Interviewer: The target is a NIPSNAP domain-containing protein from the bacterium Rothia, possibly one domain of a longer chain. The binder is a nanobody of 126 residues, and we number both chains sequentially from the first residue shown.
Target sequence: MQVELTRFRVRKGQEERAVEWMHFLRQNMDAVEQTLAPEKMYVETIFSEVRDGHMYLYWYSVQEQGAQPVEESEYRVDKEHLRFWREVIDPTFPGEDLTMEVLMMLPDVRKVASG
Starting nanobody sequence: QVQLVESGGGLVQAGGSLRLSCAVSGRTFSTYAMGWFRQAPGKEREFVATIGWRGGFPLYADSVKGRFTISRDTAKNMVFLQMNSLKIEDTALYYCAVGKTAVLDDPRDPDDYEYWGQGTQVTVSS

The predicted pose of the binder on its target:
């Protein structure tokens, strides 16, 4: 099981588009969930923050360790997600992985994620 | 210094398989797209496959789709190319590359990649 937290910066002027992106994901949750199972993505959560005049989006993910990439599927929700990404995420900000120090998880949750 | 080192090339019969590896050192690129390109003698370098952050949205050249699989191990800072059902026309020097960002505007365009390896030779015989 692989647990990650990564932040990306939103392009200046695309903050409203970032909000629209998050709304799109919430409105299309059934379709999004169909993409998570092939990726063996148990949890994906996106957080936002405005700091020092910049908007950031943080991806928190829990995924099966060593999962192989799913054969490409042209899910419509994935295409729209990538379209938003290209418009919203600042490509000059390299993205930052935060260090996971400790994972505290009840045994019952661990069994479901492993199982 | 950023360094990309490809391995796993060699001589193989048509219909066979090889697995290429690319080890990236000097810096972590977990949040960047990674790709494979190839160059046959007398030809231009051509796109083979790309993979995004966390292994998302792999894309393949039409000529290799269904036969090749790109993957990555972010913890080890590595990218791989599993090549099955190899054909004589797959003979080339294979390069791995690090993209300029997590999701590339045009993954088929070599100008979207910033760092390149020296390549590993794949030779497919009849």
């Amino acid at each position: 099981m692989q647990v990650e937290l990564t932040r990306f910066r939103v392009r200046k002027g695309q903050e409203e588009r970032a909000v629209e992106w998050m709304h799109f994901l919430r409105q299309n949750m059934d379709a999004v969930e169909q993409t998570l199972a092939p990726e063996k993505m148990y949890v994906e959560t996106i957080f936002s923050e405005v700091r020092d005049g910049h908007m950031y989006l943080y991806w928190y993910s829990v995924q099966e360790q060593g999962a192989q990439p799913v054969e490409e599927s042209e899910y419509r929700v994935d295409k729209e997600h990538l379209r938003f990404w290209r418009e919203v995420i600042d490509p000059t900000f390299p993205g930052e992985d935060l260090t996971m120090e400790v994972l505290m998880m009840l045994p019952d949750v661990r069994k479901v994620a492993s199982g | 210094q950023v360094q990309l080192v490809e391995s796993g090339g060699g001589l193989v019969q048509a219909g066979g398989s090889l697995r290429l590896s690319c080890a990236v050192s000097g810096r972590t690129f977990s949040t960047y797209a990674m790709g494979w390109f190839r160059q046959a003698p007398g030809k231009e370098r051509e796109f083979v496959a790309t993979i995004g952050w966390r292994g998302g949205f792999p894309l393949y050249a039409d000529s290799v789709k269904g036969r090749f699989t790109i993957s990555r191990d972010t913890a080890k800072n590595m990218v791989f190319l599993q090549m099955n059902s190899l054909k004589i026309e797959d003979t080339a020097l294979y390069y791995c590359a690090v993209g300029k960002t997590a999701v590339l505007d045009d993954p088929r365009d070599p100008d979207d990649y910033e760092y390149w390896g020296q390549g590993t030779q794949v030779t497919v015989s009849s």
What does the binding site look like?

Designer: It is a mixed surface. Strands supply Glu4, Thr6, Phe8, Glu44, Trp59 and Ser61. Helices add Glu39, His81, Leu82, Trp85 and Arg86. Loops bring Pro69, Val70, Glu71 and Glu72 on one side, and Pro91, Pro94, Gly95 and Asp97 on another. So greasy and aromatic residues sit among several acids. The nanobody meets this surface mostly with its three variable loops, CDR1, CDR2 and CDR3. The structures and the binding outcomes we discuss are all computed; none has been measured in an experiment.

Interviewer: Briefly: Ile51→Leu, Thr101→Gln and Val103→Asp together, and predicted binding?

Designer: Impairs it, by a large margin, so the starting design stays the best design so far. Ile51, in CDR2, rests against the target's Pro69. In CDR3, Thr101 touches Pro91, while Val103 sits against Leu82, Trp85 and Arg86. With all three replaced, the model no longer settles on a reliable binding arrangement, so there are no new contacts to read. The aspartate puts a charge where a greasy side chain was, which may contribute, but this design can't divide the blame.

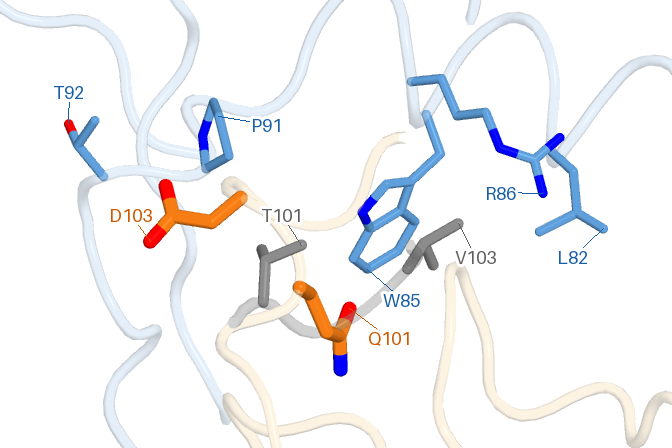
Val103→Asp and Thr101→Gln, laid onto the earlier design's pose, with the target's Leu82, Trp85, Arg86, Pro91 and Thr92; old side chains are gray, new ones orange and target residues blue. These views use one predicted model apiece and draw its polar contacts as dashes; some don't hold up in repeat predictions, and the text doesn't count them.

Interviewer: Suppose Ile51→Lys, Arg54→Ser and Gly55→Glu were present. Would this binder be predicted to become a poorer binder of the target?

Designer: Yes, a much poorer one, and the starting design is kept. All three positions are in CDR2. Arg54 forms a salt bridge with the target's Glu44 and hydrogen-bonds to Ser61; Ile51 lies on Pro69, and Gly55 only grazes that proline. Serine is short and uncharged, so it cannot replace arginine's salt bridge, a likely part of the loss. Since the changed loop has no dependable modelled placement, the shares of the lysine and the glutamate remain unknown.

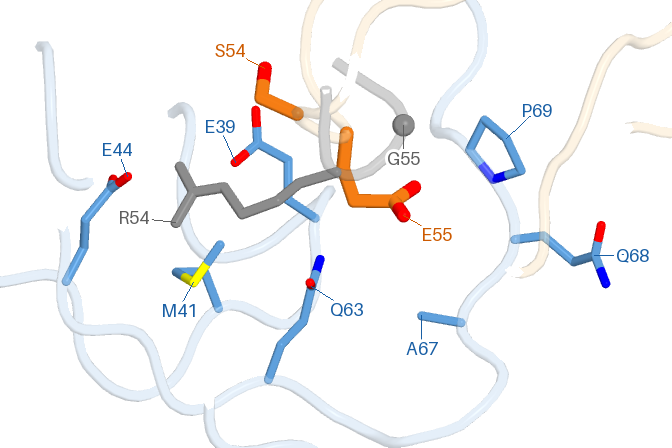
Arg54→Ser and Gly55→Glu, laid onto the earlier design's pose, with the target's Glu39, Met41, Glu44, Gln63, Ala67, Gln68 and Pro69.

Interviewer: True or false: the variant with Val103→Asp alone is predicted to bind the target less tightly than the best design so far does.

Designer: True, and much less tightly; the best design so far is unchanged. Here the CDR3 change stands by itself, so the predicted loss belongs to it. Valine's small greasy side chain lies against the target's Leu82, Trp85 and Arg86. Aspartate is similar in size but charged, and probably pays a price for sitting beside leucine and tryptophan. The nearby Arg86 might seem a natural partner for it, yet the model finds no trustworthy pose in which they pair.

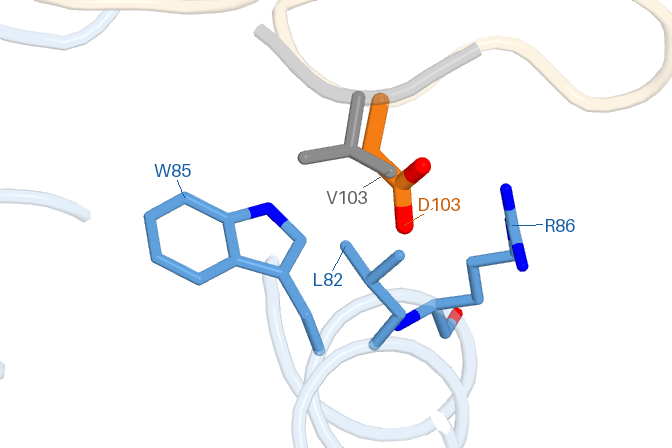
Val103→Asp, laid onto the earlier design's pose, with the target's Leu82, Trp85 and Arg86.

Interviewer: Briefly: Thr101→Ser and predicted binding?

Designer: No real effect, so the change is not carried forward. Position 101, in CDR3, touches the target's Pro91 before and after. Serine is threonine without its methyl group, and that methyl seems to add little here.

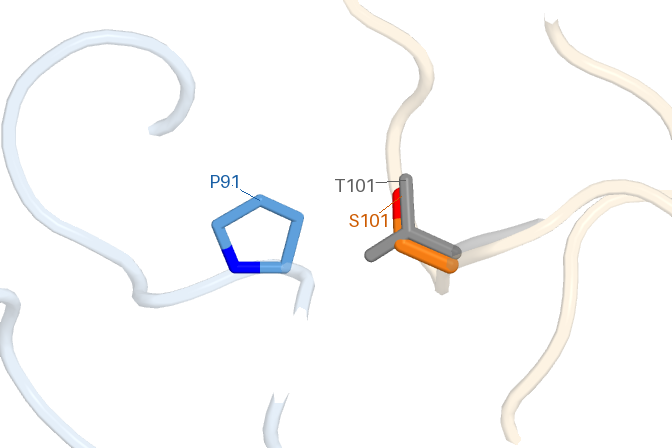
Thr101→Ser, with the target's Pro91.

Interviewer: Suppose Ser30→His, Ile51→Ser and Trp53→Ile were present. Would this binder be predicted to become a poorer binder?

Designer: Yes, a far poorer one, and the best design so far stands. Ser30, in CDR1, hydrogen-bonds to the target's Asp97. In CDR2, Ile51 covers Pro69, and Trp53 reaches Thr6, Phe8, Trp59 and Trp85, a broad set of contacts. Isoleucine is greasy too, but smaller and not aromatic, so it probably fills that pocket of neighbors less well. The model offers no convincing pose for the triple variant, and the three effects can't be separated.

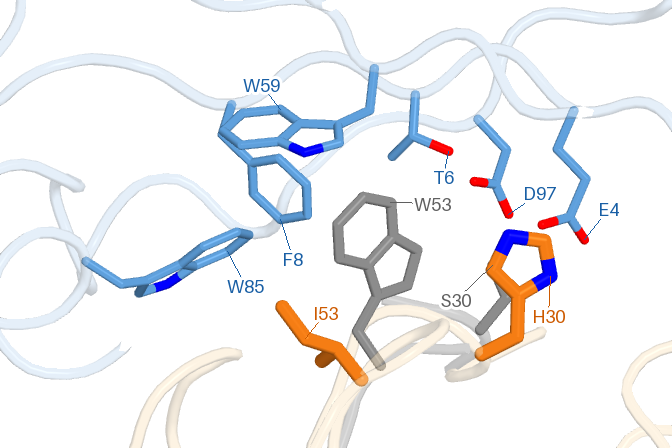
Trp53→Ile and Ser30→His, laid onto the earlier design's pose, with the target's Glu4, Thr6, Phe8, Trp59, Trp85 and Asp97.

Interviewer: True or false: the Arg54→Asn variant is predicted to bind less tightly than the best design so far.

Designer: True, and the predicted drop is large, so arginine stays. This is a single change in CDR2, which makes it informative. Arg54 has its salt bridge to the target's Glu44 and its hydrogen bond to Ser61. Asparagine is polar but shorter and neutral, so the salt bridge is impossible, which likely explains much of the loss. The model gives no firm placement for the new side chain.

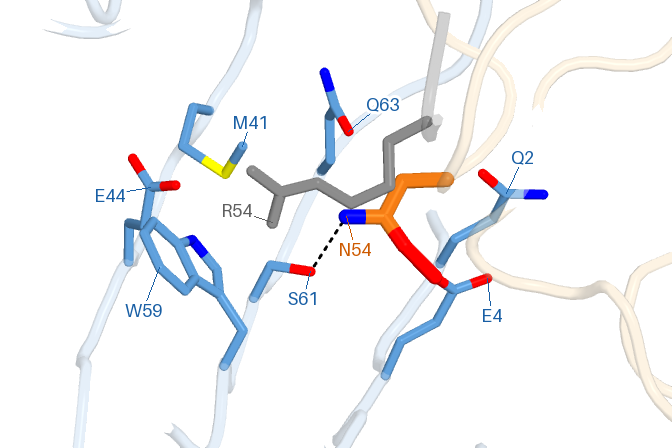
Arg54→Asn, with the target's Gln2, Glu4, Met41, Glu44, Trp59, Ser61 and Gln63.

Interviewer: Briefly: Ile51→Thr, Arg54→Asn and Leu104→Ala together, and predicted binding?

Designer: Impairs it severely; none of the three is kept. Arg54→Asn already does this alone, so the other two may add nothing or something, and we can't tell. Ile51 gives up its greasy contact with the target's Pro69 for a smaller, more polar side chain. Leu104, in CDR3, contributes a hydrogen bond from its backbone to Arg86, which alanine could in principle still make. Again, no pose is reliable enough to check.

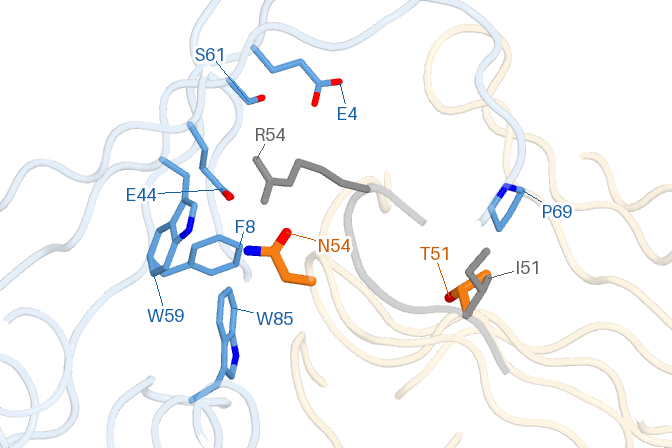
Arg54→Asn and Ile51→Thr, laid onto the earlier design's pose, with the target's Glu4, Phe8, Glu44, Trp59, Ser61, Pro69 and Trp85.

Interviewer: Suppose Tyr32→Phe were present. Would this binder be predicted to become a poorer binder?

Designer: No, about as good as before, and the tyrosine is retained. Position 32, in CDR1, lies against the target's Pro94 with either residue. Phenylalanine is tyrosine minus the hydroxyl, so that hydroxyl appears to matter little. Elsewhere, the binder's Phe57 loses its contact with His81, with no visible cost.

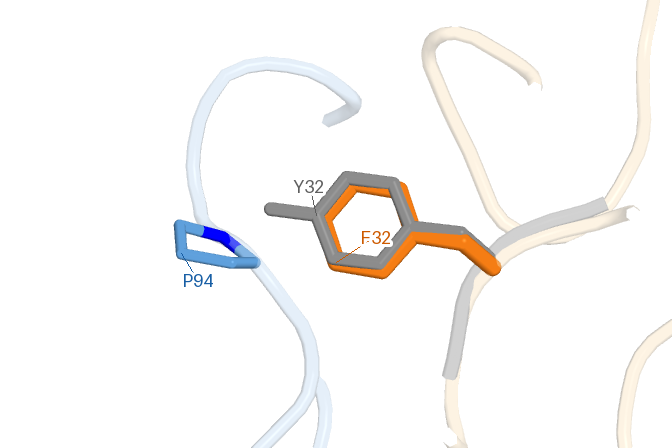
Tyr32→Phe, with the target's Pro94.

Interviewer: True or false: the Gly55→Asp variant is predicted to bind less tightly than the best design so far.

Designer: True, by a wide margin, so glycine remains. That is striking, because Gly55, in CDR2, has only a marginal contact with the target's Pro69. The contacts don't explain so large a loss, and the model has no confident arrangement for the aspartate. Glycine has no side chain at all, so the change adds both bulk and negative charge; either could be at fault.

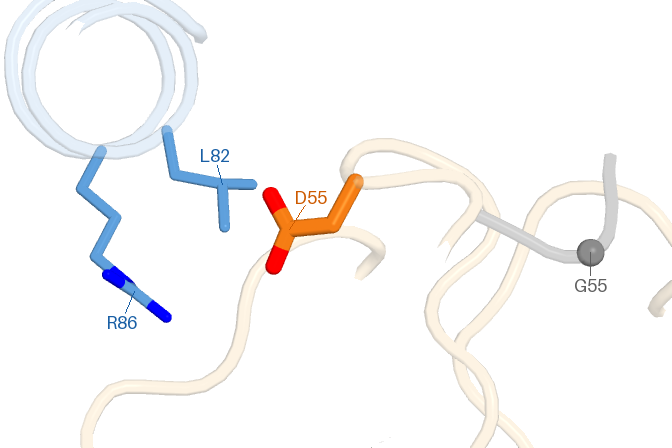
Gly55→Asp, laid onto the earlier design's pose, with the target's Leu82 and Arg86.

Interviewer: Briefly: Asp105→Glu and predicted binding?

Designer: No meaningful effect, and the aspartate is kept. Position 105, in CDR3, only skims the target's Arg86, and the glutamate does the same. Both carry a negative charge, and the extra length gains no firmer contact in the model.

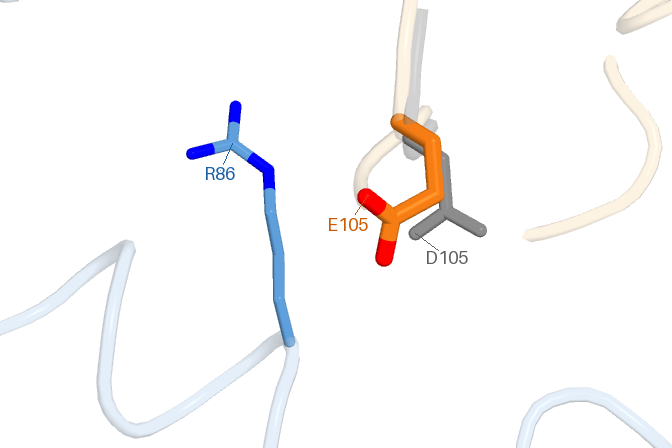
Asp105→Glu, with the target's Arg86.

Interviewer: Suppose Gly56→Tyr, Leu104→Pro and Arg108→Tyr were present. Would this binder be predicted to become a poorer binder?

Designer: No, a far better one. All three changes are carried forward, and this is now the best design so far. Gly56, in CDR2, had no steady contact with the target; Tyr56 lies against Met41, Glu44 and Trp59 and hydrogen-bonds to Glu44. In CDR3, Pro104 keeps the backbone hydrogen bond to Arg86, and position 108 has no steady contact before or after. Arg54 also shifts, leaving Glu44 for a salt bridge with Glu4 and a hydrogen bond to Thr6, while Ile51 now reaches Val70. Phe57 and Val103 each lose a contact, with Asp78 and Leu82. The tyrosine at 56 is the most visible gain, but the three arrived together, so none can claim the improvement.

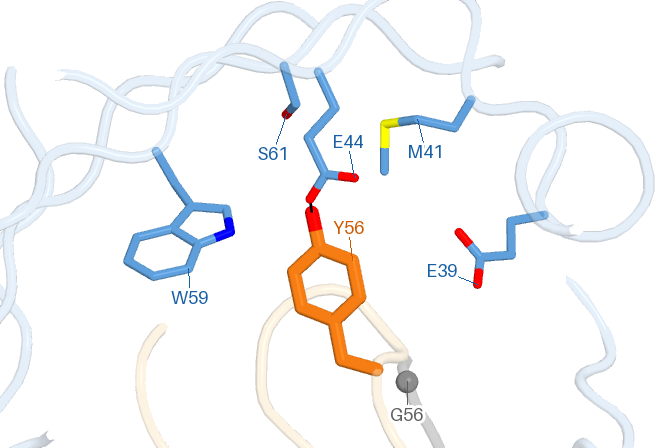
Gly56→Tyr, with the target's Glu39, Met41, Glu44, Trp59 and Ser61.

Interviewer: True or false: the variant with Tyr56→Arg, Pro58→Lys and Pro107→Glu is predicted to bind less tightly than the best design so far.

Designer: True, it is predicted to bind plainly less tightly, and the changes are dropped. Yet it gains charge pairs: Arg56 bridges to the target's Glu39 and Glu44, and Glu107, in CDR3, to Arg86. In exchange, Tyr56 gives up its contacts with Met41 and Trp59. Pro58, also in CDR2, rested on Val70 and Glu71; Lys58 instead hydrogen-bonds to the backbone of Val70. Nearby, Ile51 loses Val70, and Tyr60 loses hydrogen bonds to Val70 and Glu72. The new salt bridges probably don't repay those losses, though which change costs most is unclear.

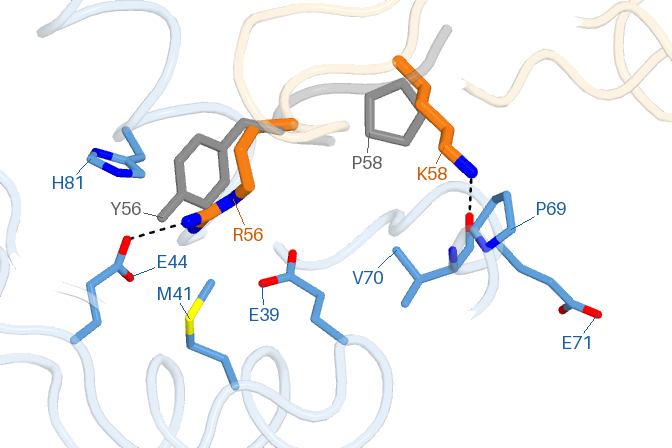
Tyr56→Arg and Pro58→Lys, with the target's Glu39, Met41, Glu44, Pro69, Val70, Glu71 and His81.

Interviewer: Briefly: Thr31→Asn, Ile51→Thr and Asp105→Gln together, and predicted binding?

Designer: Impairs it greatly, so the best design so far holds. Thr31, in CDR1, touches the target's Thr6 and Gly95 and hydrogen-bonds to the backbone of Gly95. Ile51 lies on Val70, and Asp105 barely meets Arg86. Threonine at 51 is less greasy than isoleucine, a plausible weakness beside valine. With no solid pose and three changes at once, the cause stays open.

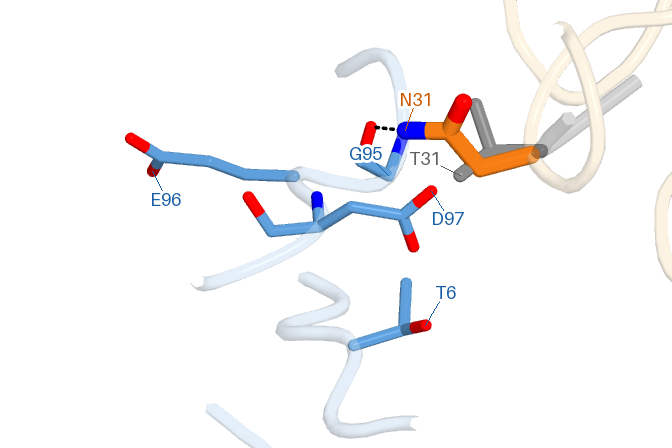
Thr31→Asn, with the target's Thr6, Gly95, Glu96 and Asp97.

Interviewer: Suppose Tyr32→Arg, Tyr56→Leu and Pro104→Leu were present. Would this binder be predicted to become a poorer binder?

Designer: No, about as good as before, so the best design so far is not replaced. Arg32 has only a loose touch on the target's Pro94. Leu56 gives up Met41, Glu44 and Trp59 and leans on Trp85 instead. Leu104 keeps the backbone hydrogen bond to Arg86, as Pro104 did. Meanwhile Arg54 swings from Glu4 and Thr6 back to Glu44, and Asp105 gains a backbone hydrogen bond to Arg86. These shifts may offset one another. It is also a caution: Tyr56 and Pro104 can both be replaced, in this combination, without a predicted loss.

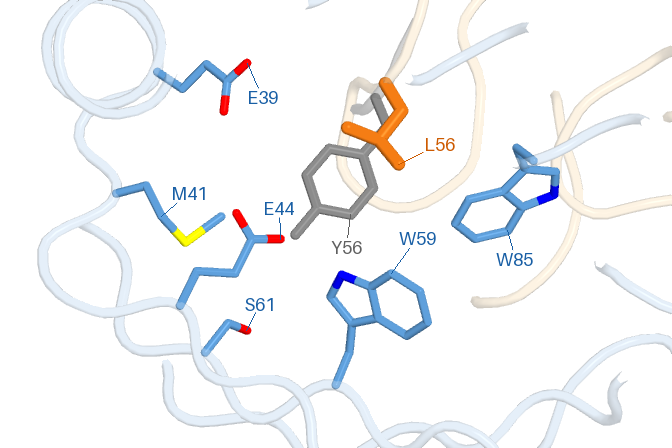
Tyr56→Leu, with the target's Glu39, Met41, Glu44, Trp59, Ser61 and Trp85.

Interviewer: True or false: the Pro58→Tyr variant is predicted to bind less tightly than the best design so far.

Designer: True, far less tightly, so proline stays. Pro58, in CDR2, sits against the target's Val70 and Glu71. Tyrosine is much larger, and may simply not fit in the space the compact proline occupies. The model finds no pose it can stand behind, so that remains a guess.

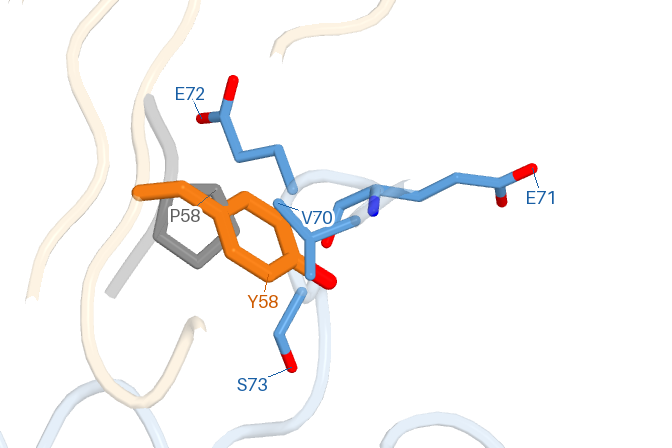
Pro58→Tyr, laid onto the earlier design's pose, with the target's Val70, Glu71, Glu72 and Ser73.

Interviewer: Briefly: Thr31→Tyr and predicted binding?

Designer: Impairs it, again heavily, and threonine is kept. In CDR1, Thr31 touches the target's Thr6 and Gly95 and hydrogen-bonds to the backbone of Gly95. Tyr31 still meets Gly95 and adds Phe8, but loses Thr6 and that hydrogen bond. The bulkier ring probably can't sit where the small threonine did, though the contacts alone hardly account for so large a drop.

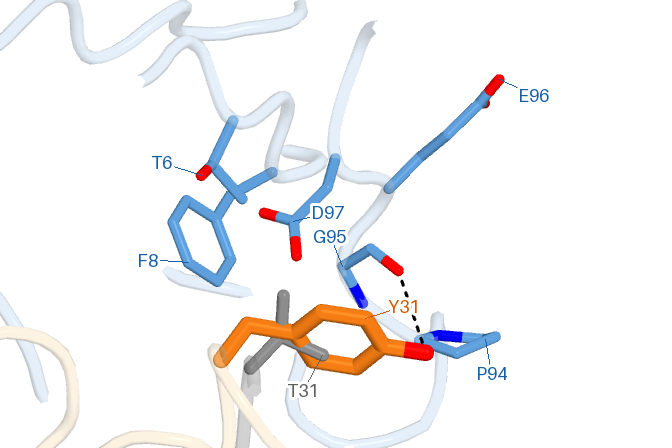
Thr31→Tyr, with the target's Thr6, Phe8, Pro94, Gly95, Glu96 and Asp97.

Interviewer: Suppose Thr101→Leu were present. Would this binder be predicted to become a poorer binder?

Designer: No, a better one, by a clear step. The change is carried forward and gives a new best design so far. Position 101 still touches the target's Pro91, but with a larger, greasier side chain, which probably suits proline better. Phe57 loses its contact with Trp85, evidently at no net cost in the prediction.

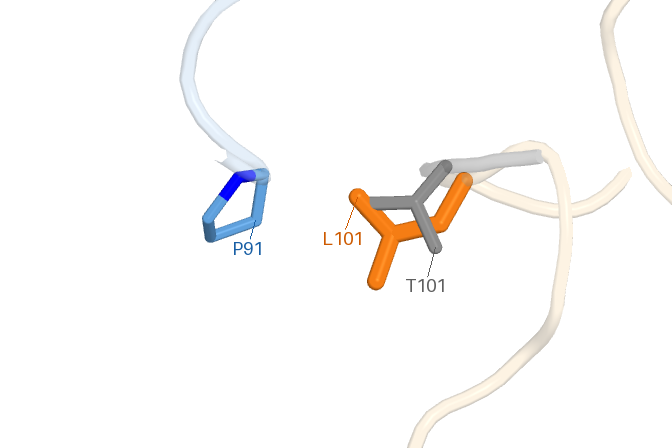
Thr101→Leu, with the target's Pro91.

Interviewer: So where does that leave the sequence?

Designer: That was the last design, and it is the best overall. It carries Gly56→Tyr, Thr101→Leu, Leu104→Pro and Arg108→Tyr, and is predicted to bind far better than the start, with moderate confidence in its modelled interface.
Final nanobody sequence: QVQLVESGGGLVQAGGSLRLSCAVSGRTFSTYAMGWFRQAPGKEREFVATIGWRGYFPLYADSVKGRFTISRDTAKNMVFLQMNSLKIEDTALYYCAVGKLAVPDDPYDPDDYEYWGQGTQVTVSS

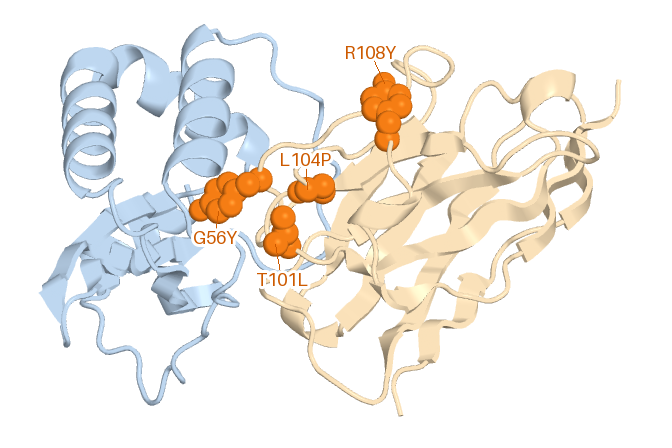
The whole final complex, with the target pale blue, the binder pale orange and the side chains that differ from the start shown as orange spheres.

Interviewer: What does this target want from a binder?

Designer: The predictions favor a long, positively charged side chain at 54, where arginine can pair with the target's Glu4 or Glu44; asparagine alone is enough to lose it. They favor a small greasy residue at 103, facing Trp85, and never an aspartate. At 101, beside Pro91, leucine beats threonine, and serine merely equals threonine.

Some places call for restraint. Keep threonine at 31, glycine at 55 and proline at 58, since Tyr31, Asp55 and Tyr58 are each predicted to be very costly alone. Ile51 and Trp53 look worth keeping for their greasy contacts, but their replacements were only tried in company, so that advice is tentative.

Other positions are forgiving. Tyr32 tolerates phenylalanine, and Asp105 tolerates glutamate. Position 104 works through its backbone, and both leucine and proline keep that bond. At 56, tyrosine makes good contacts, but leucine held up within a combination, so tyrosine is a sound choice rather than a proven need. Finally, don't count salt bridges alone: the design that added them at 56 and 107 gave up other contacts and is predicted to be weaker.